Q: The target is the NADPH-dependent F420 reductase from Cyanophyceae.

Target sequence: MQSLAEKLASEVPKARVVKAFNTMAQEIFELAPSPLKDYQVSVFVCADDAEARKAVMQLAKDIGFASVDCGELRHARLVEGLGDFIRFMIGGQLQNPYATLSVNLLPPASEQRLGGRQPSNLSSMRRAHAV

Starting minibinder: MKKKTKEDYKRFAKAQLKIIEAAKKEGIIINMQIDPDGGIGNGFSPYNPDETPEERLERIIKEAKEIFE

Predicted structure:
């Protein structure tokens, strides 16, 4: 099944087509970078041209978004599906144009011992034993 | 959620155009779809709420061909 991005690329082979900025309402583009960064609002980027893909990812970062490398343009239909999903949520279930999507990579459970703050936990215990 | 006006679309188009123009300098067309009303970023002109998705894609292709061909 051909995505809209792939259709555009097939019709204009001299252009470097990139699927991006497909999963947010227009209102998001008026926000300052700070809230975009705080919530890691993600831009999902597909393109067959790796340098074009990287350039658009950098553009997204420059204006405050997190960017997600989604690989080649054949994956654009997945990003277009995410677009359909968020539009359903914005216009239907949430009634809120500021709803967004993000991809966050959490550490695995095996790496969550004391949150990497063991010295500060020990410091708190050492202070607590002082009478 | 309230309906967007023509002035809203003009305002949003200005923000989107900066992104589109930066990419255009590198020969890049950003294909985007961002409005809950079905609005799509464009091949170099603002979103038109009176277009169907097919009409919009045809317009974007025509505009891109004029620039890259």
């Amino acid at each position: 099944m051909q995505s809209l991005a792939e259709k555009l690329a097939s019709e204009v082979p001299k252009a470097r087509v990139v699927k991006a900025f497909n999963t947010m309402a227009q209102e998001i583009f008026e926000l300052a970078p700070s809230p975009l960064k705080d919530y890691q609002v993600s831009v999902f980027v597909c393109a067959d041209d790796a340098e074009a893909r990287k350039a658009v990812m950098q553009l997204a970062k420059d204006i405050g978004f997190a960017s997600v490398d989604c690989g080649e343009l054949r994956h654009a239909r997945l990003v277009e599906g995410l677009g359909d999903f968020i539009r359903f949520m914005i216009g239907g279930q949430l009634q809120n144009p500021y709803a967004t999507l993000s991809v966050n990579l959490l550490p695995p459970a095996s790496e969550q011992r004391l949150g990497g703050r063991q010295p500060s936990n020990l410091s708190s215990m050492r202070r607590a034993h002082a009478v | 959620m309230k309906k967007k006006t023509k002035e809203d679309y003009k305002r949003f188009a200005k923000a989107q155009l900066k992104i589109i123009e930066a990419a255009k300098k590198e020969g890049i067309i950003i294909n985007m779809q961002i409005d809950p009303d079905g609005g799509i970023g464009n091949g170099f002109s603002p979103y038109n709420p009176d277009e169907t998705p097919e009409e919009r894609l045809e317009r974007i292709i025509k505009e891109a061909k004029e620039i890259f061909e």

A: All structures and effects described here are computed predictions, with no experimental confirmation.

Q: Rate R11Y+F12L in the binder: helps, hurts, or neutral?

A: Neutral, by prediction. In the binder's first helix, R11 forms a salt bridge with target E30, and F12 rests against target Q26, E27 and E30. Tyrosine makes no lasting contact and leucine only grazes Q26, so these contacts appear dispensable. The starting sequence remains the working design.

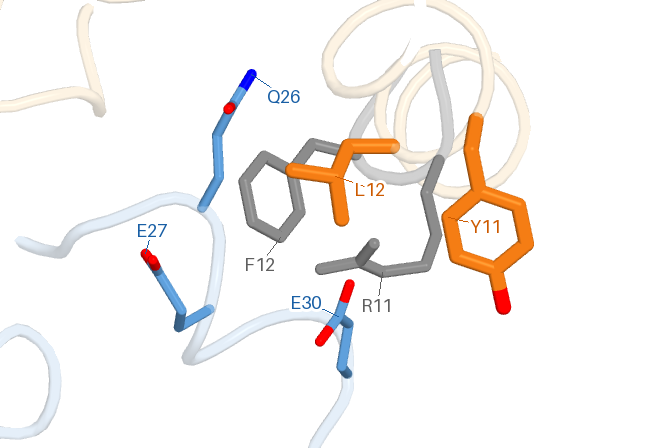
R11Y and F12L near target Q26, E27 and E30, with old side chains gray, new ones orange and target residues blue. Each close-up shows one of several predicted models, with close polar atoms joined by dashes; the text goes by what most predictions agree on, which may be fewer bonds.

Q: Does I19V+I30K+D35N reduce the binder's affinity for the target?

A: Yes, predicted affinity decreases. First-helix I19 touches target F21, F29 and I63, whereas valine reaches only I63. In the first strand, lysine gives up I30's packing against target A20, F21 and V56, a nonpolar patch probably ill suited to a charge. Loop residue 35 loses its hydrogen bond to target Q26, and the pose shifts. The variant is dropped.

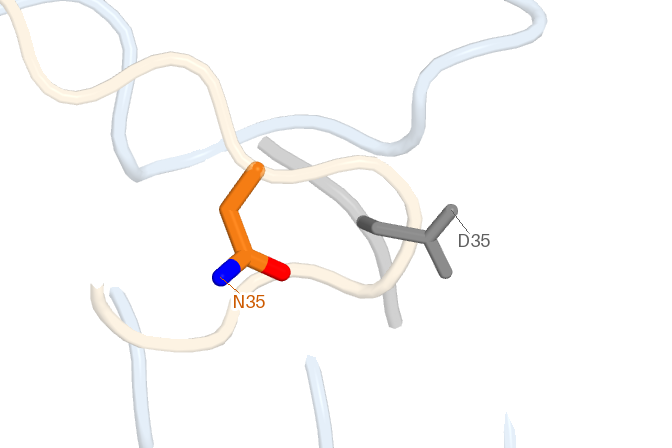
D35N, with the old binder laid onto the new pose and no target residue close enough to draw.

Q: How would you describe the impact of K4L+I30A+Q33I on binding?

A: Negative, most likely: the model finds no reliable placement for the binder. Leucine cannot form loop residue K4's salt bridge with target E27, alanine offers less nonpolar surface than I30, and isoleucine replaces polar Q33 beside target N22 and R87. The cause is unresolved, and none is kept.

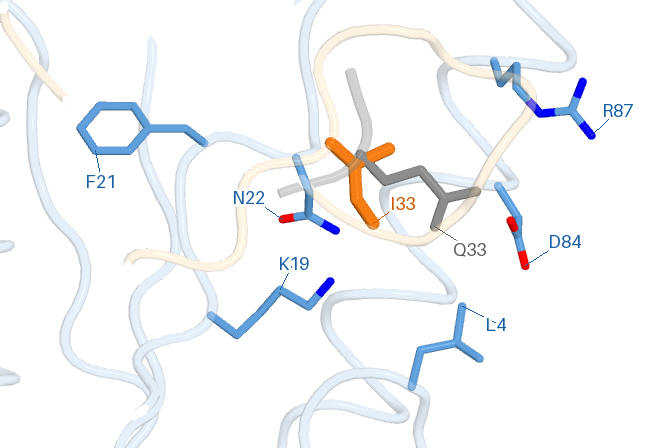
Q33I amid target K19, F21, N22 and R87.

Q: Might the K4L+F12L+I30V variant be expected to bind more poorly?

A: Yes, poorer binding is expected. The salt bridge to target E27 disappears, binder L12 holds target Q26 and E30 but not E27, and V30 holds target A20 and F21 but not V56. Binder M1 also lets go of target Q95. These small losses may add up; the working design stands.

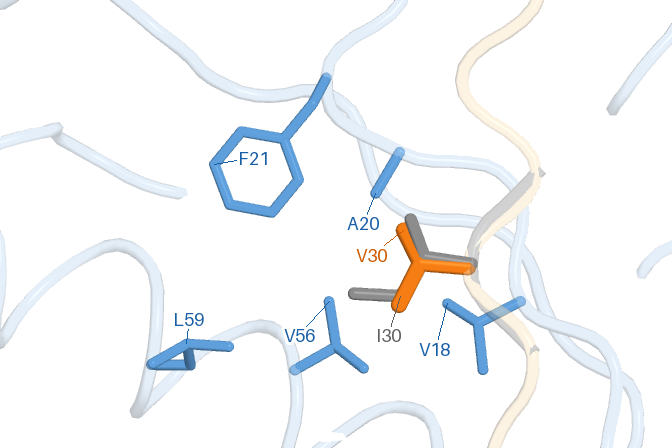
I30V near target A20, F21 and V56.

Q: Statement: I29E+M32I+Q33T would impair recognition of the target. True?

A: True, impaired recognition is predicted, with no dependable pose. All three sit in the binder strand that pairs with the target's sheet: I29 makes backbone hydrogen bonds to target R16 and V18, and M32 leans on target F21. A charge at 29 could disturb this pairing, though its effect is not isolated. The changes are discarded.

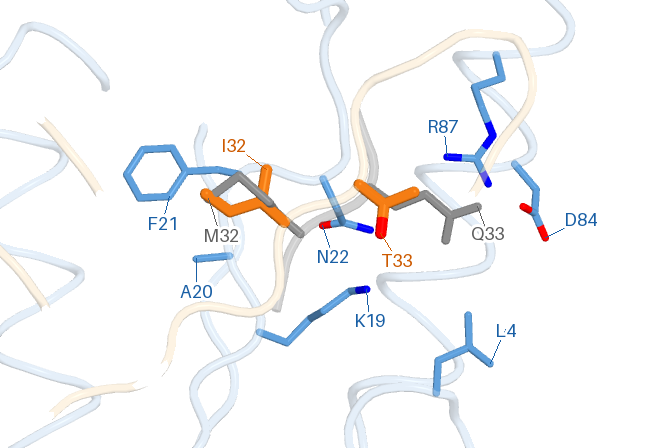
M32I and Q33T near target A20, F21, N22 and R87.

Q: Does K4N+A15T+A64F bind the target more tightly than the working design?

A: No; modelled binding is weaker, and the binder's position is uncertain. Besides removing K4's charge, the variant enlarges two helical alanines: A15, against target F29, and A64, against target V12. Crowding is possible but unproven. Nothing carries forward.

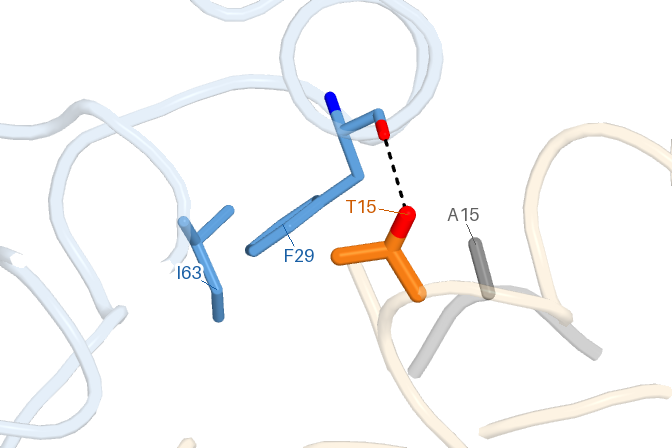
A15T beside target F29 and I63.

Q: Rate K4S+I29L+K65A: helps, hurts, or neutral?

A: Neutral, in the model. Binder L29 preserves the strand pairing and adds contact with target L8 and V17. Meanwhile, K4's salt bridge to target E27 goes, as does second-helix K65's to target E11. Either the bridges matter little or the packing offsets their loss. The working design is unchanged.

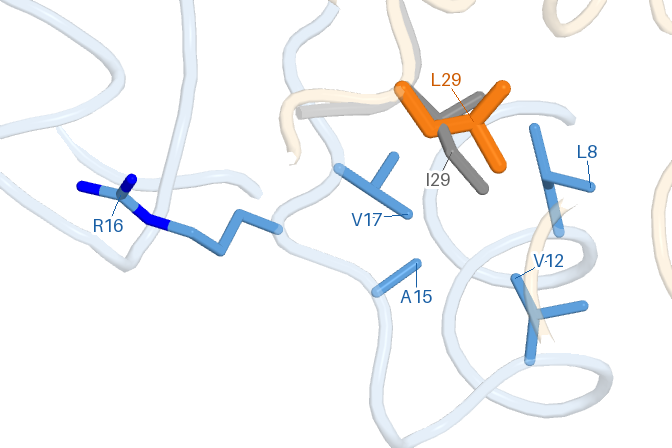
I29L among target L8, A15, R16 and V17.

Q: Does E26Q+N31L reduce affinity?

A: No, predicted affinity increases. Binder residue 26, ending the first helix, keeps its backbone hydrogen bond to target R16. In the strand, L31 gives up asparagine's side-chain hydrogen bonds and its backbone pairing with target A20, but packs against target L4 as well as A5 and L8. That nonpolar helix face plausibly suits leucine, though the changes cannot be separated. Both enter the working design.

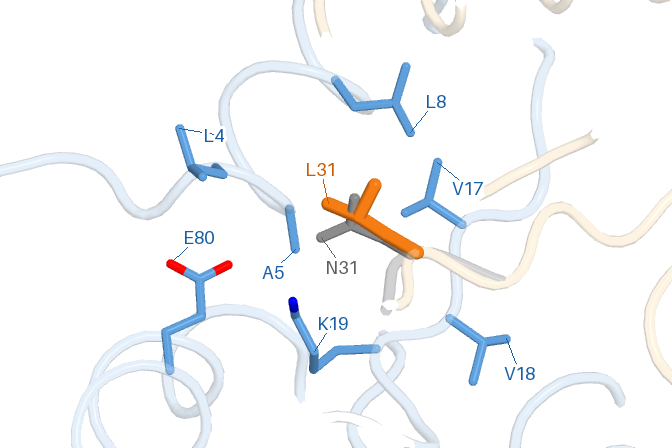
N31L beside target L4, A5, L8 and K19.

Q: How would you describe the impact of K4R+I34L+L57M?

A: Positive, according to the prediction. Binder R4 preserves the salt bridge to target E27. Strand residue 34 goes from glancing contacts to no consistent ones. In the second helix, flexible M57 touches target L8 as well as K7, which may explain the gain. All three are kept.

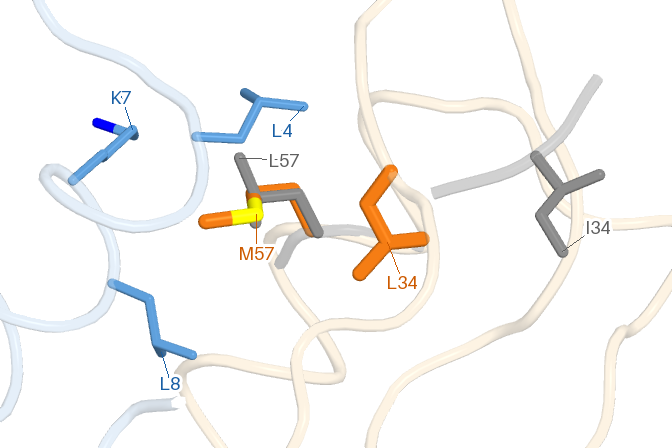
I34L and L57M, with the old binder laid onto the new pose and target L4, K7 and L8 drawn.

Q: Might R4Y+I30V+I67V be expected to bind more poorly?

A: No; it is predicted to bind better. Binder Y4 replaces the salt bridge with a hydrogen bond and packing against target E27. V30 retains only target A20, but neighbouring L31 regains backbone pairing with that residue, and binder F68 reaches target R16. Second-helix position 67 has no stable target contact either way. The strand may sit better, although I30V also appeared in a weaker variant. This becomes the working design.

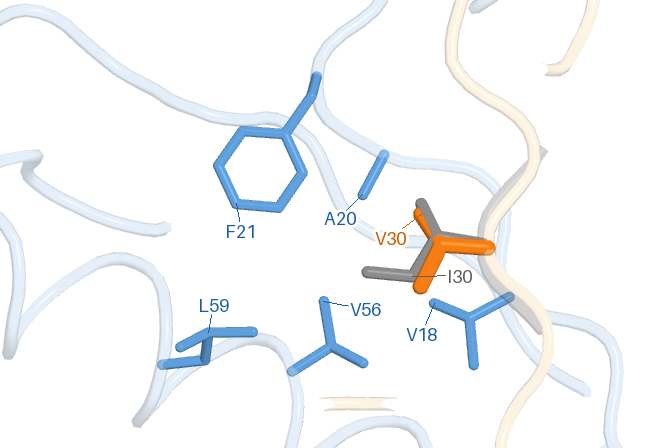
I30V with target V18, A20, F21 and V56.

Q: Statement: I19L+A23K+I28E would impair recognition. True?

A: True, and the predicted loss is large. Binder L19 keeps isoleucine's partners, and first-helix K23 just skims target L59, as alanine did. Loop residue 28, however, leaves target V18, A52 and V56 for a salt bridge with target R16, and binder I29 loses its backbone pairing with R16. Vacating that nonpolar site is the likeliest cause. The variant is set aside.

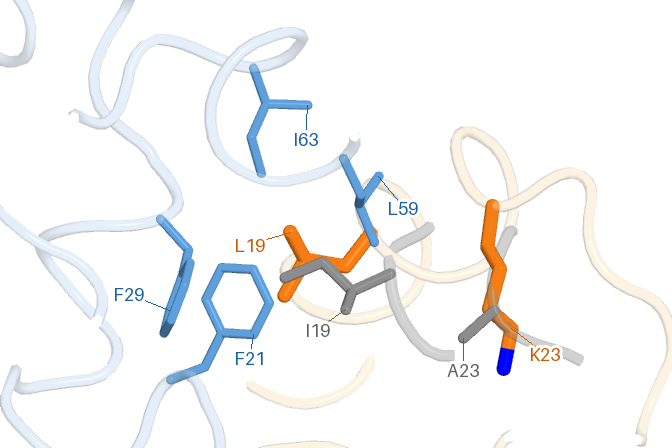
I19L and A23K near target F21, F29, L59 and I63.

Q: Does M1W+A23G+F68H bind more tightly than the working design?

A: No; computed binding is weaker. Binder M1 lies across target I90, G91, Q95, N96 and P97. Rigid tryptophan keeps only I90 and G91, despite a new backbone hydrogen bond to G91. Second-helix H68 loses target R16, and glycine at 23 may loosen the first helix. None is adopted.

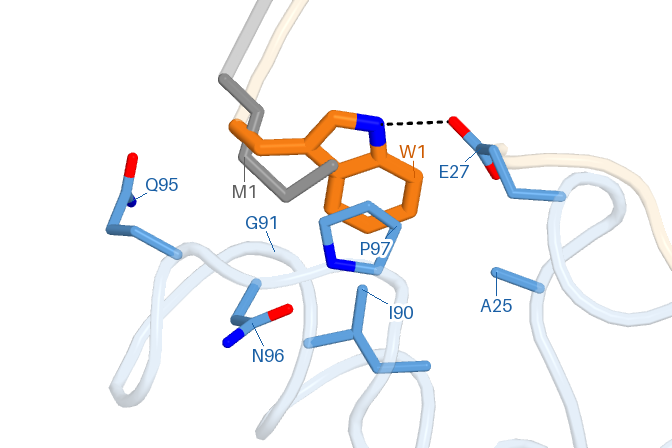
M1W near target I90, G91, Q95, N96 and P97.

Q: Rate I19M+Q26E+I29L: helps, hurts, or neutral?

A: Hurts, and heavily, by prediction. Binder M19 keeps target F21 but trades F29 and I63 for L59, while E26 loses the backbone hydrogen bond to target R16. L29 retains the strand pairing and was tolerated earlier. Both 19 and 26 are suspects, though the starting glutamate did make that bond. The working design stays.

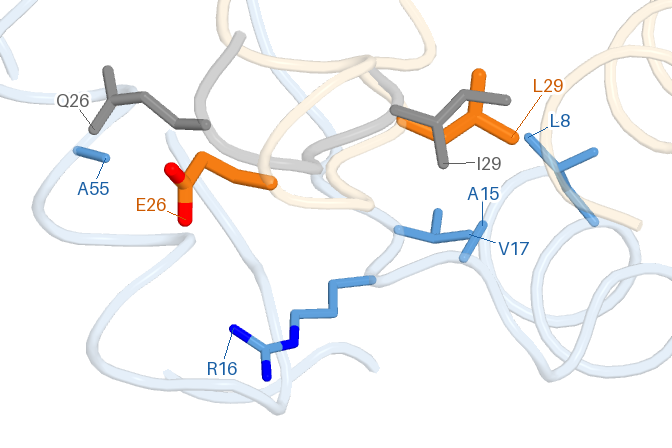
Q26E and I29L near target L8, A15, R16 and V17.

Q: Does Q33T+K65R+F68Q reduce affinity?

A: Yes, modelled affinity decreases. Binder T33 gains backbone pairing with target F21, and R65 gains a salt bridge and hydrogen bond with target E11. But Q68 keeps only target K14, losing phenylalanine's contact with A15 and R16. The new polar bonds apparently fail to repay lost packing, and the variant is dropped.

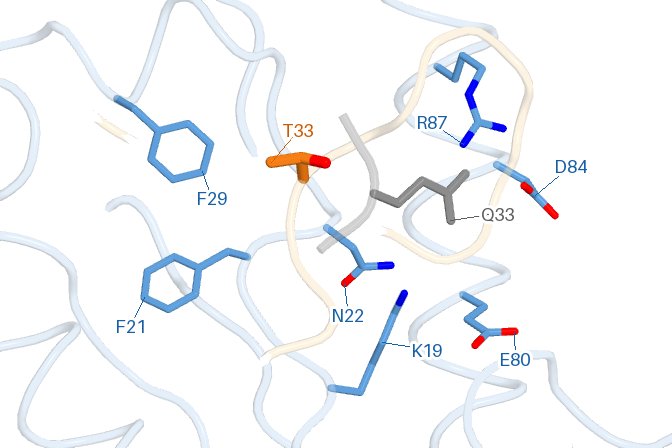
Q33T near target K19, F21, N22 and E80.

Q: How would you describe the impact of P36W+G38W+F68E?

A: Strongly negative, most likely. Binder loop residue W36 reaches target I90 and G91, while W38, in the second strand, only brushes target R87. E68 touches target V12 and hydrogen-bonds to K14's backbone, but abandons A15 and R16. The contacts hardly explain so large a drop; replacing proline and glycine may strain the binder's turn. All are discarded.

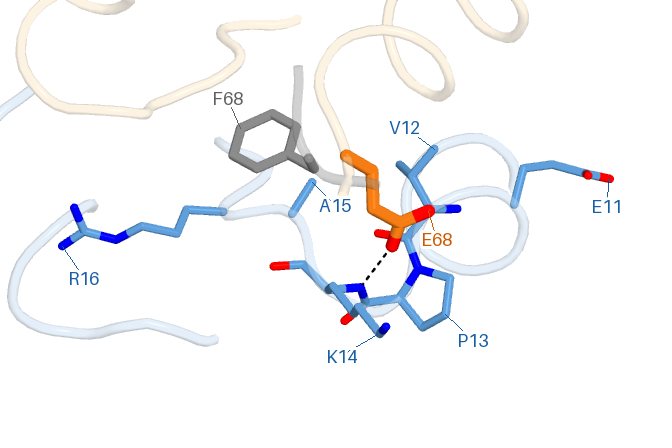
F68E beside target V12, K14, A15 and R16.

Q: Might I19A+G27E+K65Q be expected to bind more poorly?

A: Yes, much poorer binding is expected, with no trustworthy pose. Alanine is probably too short to span target F21, F29 and I63 as binder I19 does. Glycine 27 may supply the bend into the strand, and K65 had rested on target V12. Their shares are unknown, and none is kept.

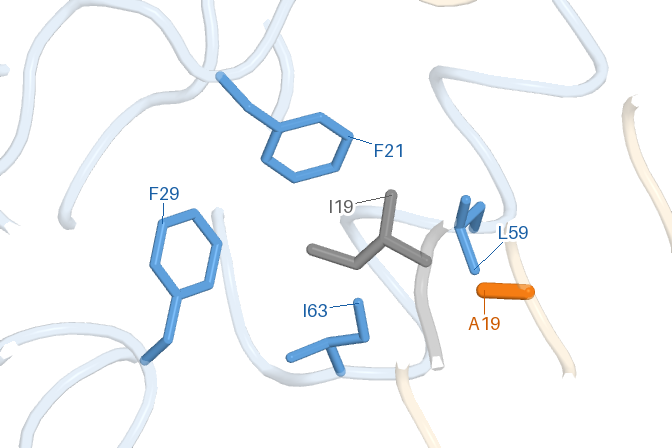
I19A facing target F21, F29, L59 and I63.

Q: Statement: F12L+L31N+L34I would impair recognition. True?

A: True, according to the model. Binder N31 keeps the strand pairing and adds a hydrogen bond to target K19, yet binder I29 and M57 both lose target L8. L12 loses target E30, and I34 makes no persistent contact. This fits leucine at 31 supporting a nonpolar cluster, without proving it. The working design stands.

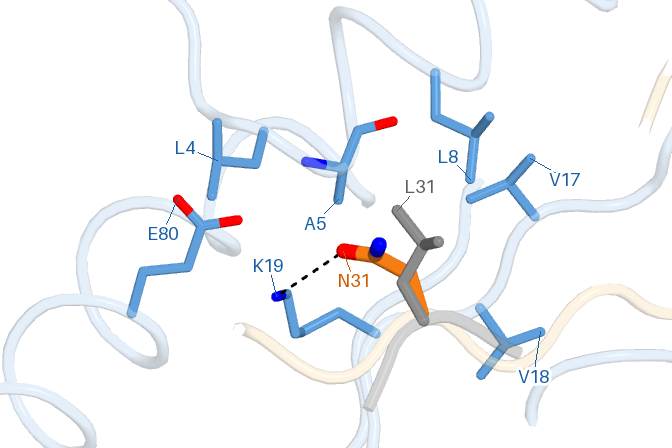
L31N beside target L4, A5, L8 and K19.

Q: Does A15V+M32Q+L34Y bind more tightly than the working design?

A: No, predicted binding is essentially unchanged. Binder V15 still meets target F29, and Q32 still meets target F21. Y34 adds packing against target M24, A25 and R87, while binder F12 loses target E27 and E30, so gains and losses may cancel. The variant is not adopted.

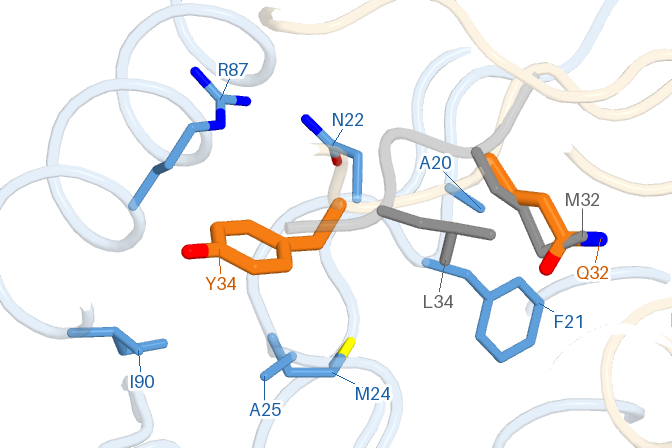
M32Q and L34Y near target F21, M24, A25 and R87.

Q: Which design is best overall?

A: The one carrying K4Y+E26Q+I30V+N31L+I34L+L57M+I67V relative to the start. It has a confidently modelled interface and is predicted to bind far better.

Final sequence: MKKYTKEDYKRFAKAQLKIIEAAKKQGIIVLMQLDPDGGIGNGFSPYNPDETPEERMERIIKEAKEVFE

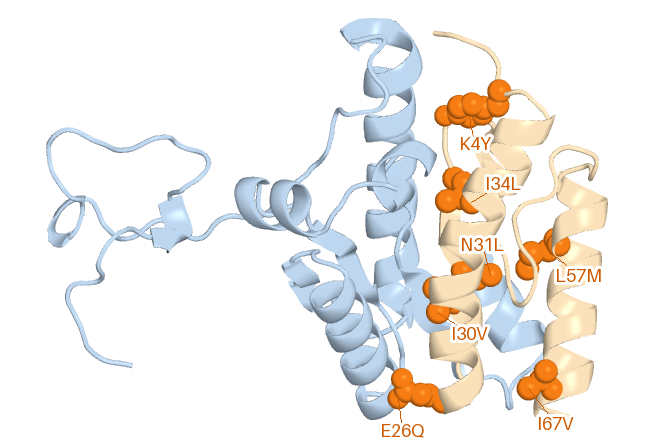
The final complex, target pale blue and binder pale orange, with side chains that differ from the start as orange spheres.

Q: What does this target want from a binder?

A: The predictions favor a strand paired with target R16, V18 and A20 through binder positions 29 and 31, surrounded by nonpolar packing. That means isoleucine at 19 for target F21, F29 and I63, isoleucine at 28 for target V18, A52 and V56, and valine at 30 for target A20. Binder I29, L31 and M57 gather around target L8. At the edges, they favor methionine at 1 near target I90 and P97, tyrosine at 4 against target E27, glutamine at 26 beside target R16, and phenylalanine at 68 across target K14 to R16.

They disfavor charges at binder positions 28 to 30, shrinking 19, polar replacements at 68, and bulk in place of G27, P36 or G38. Salt bridges seem a poor trade for packing. Because every variant combines changes, each preference for a single position remains an inference.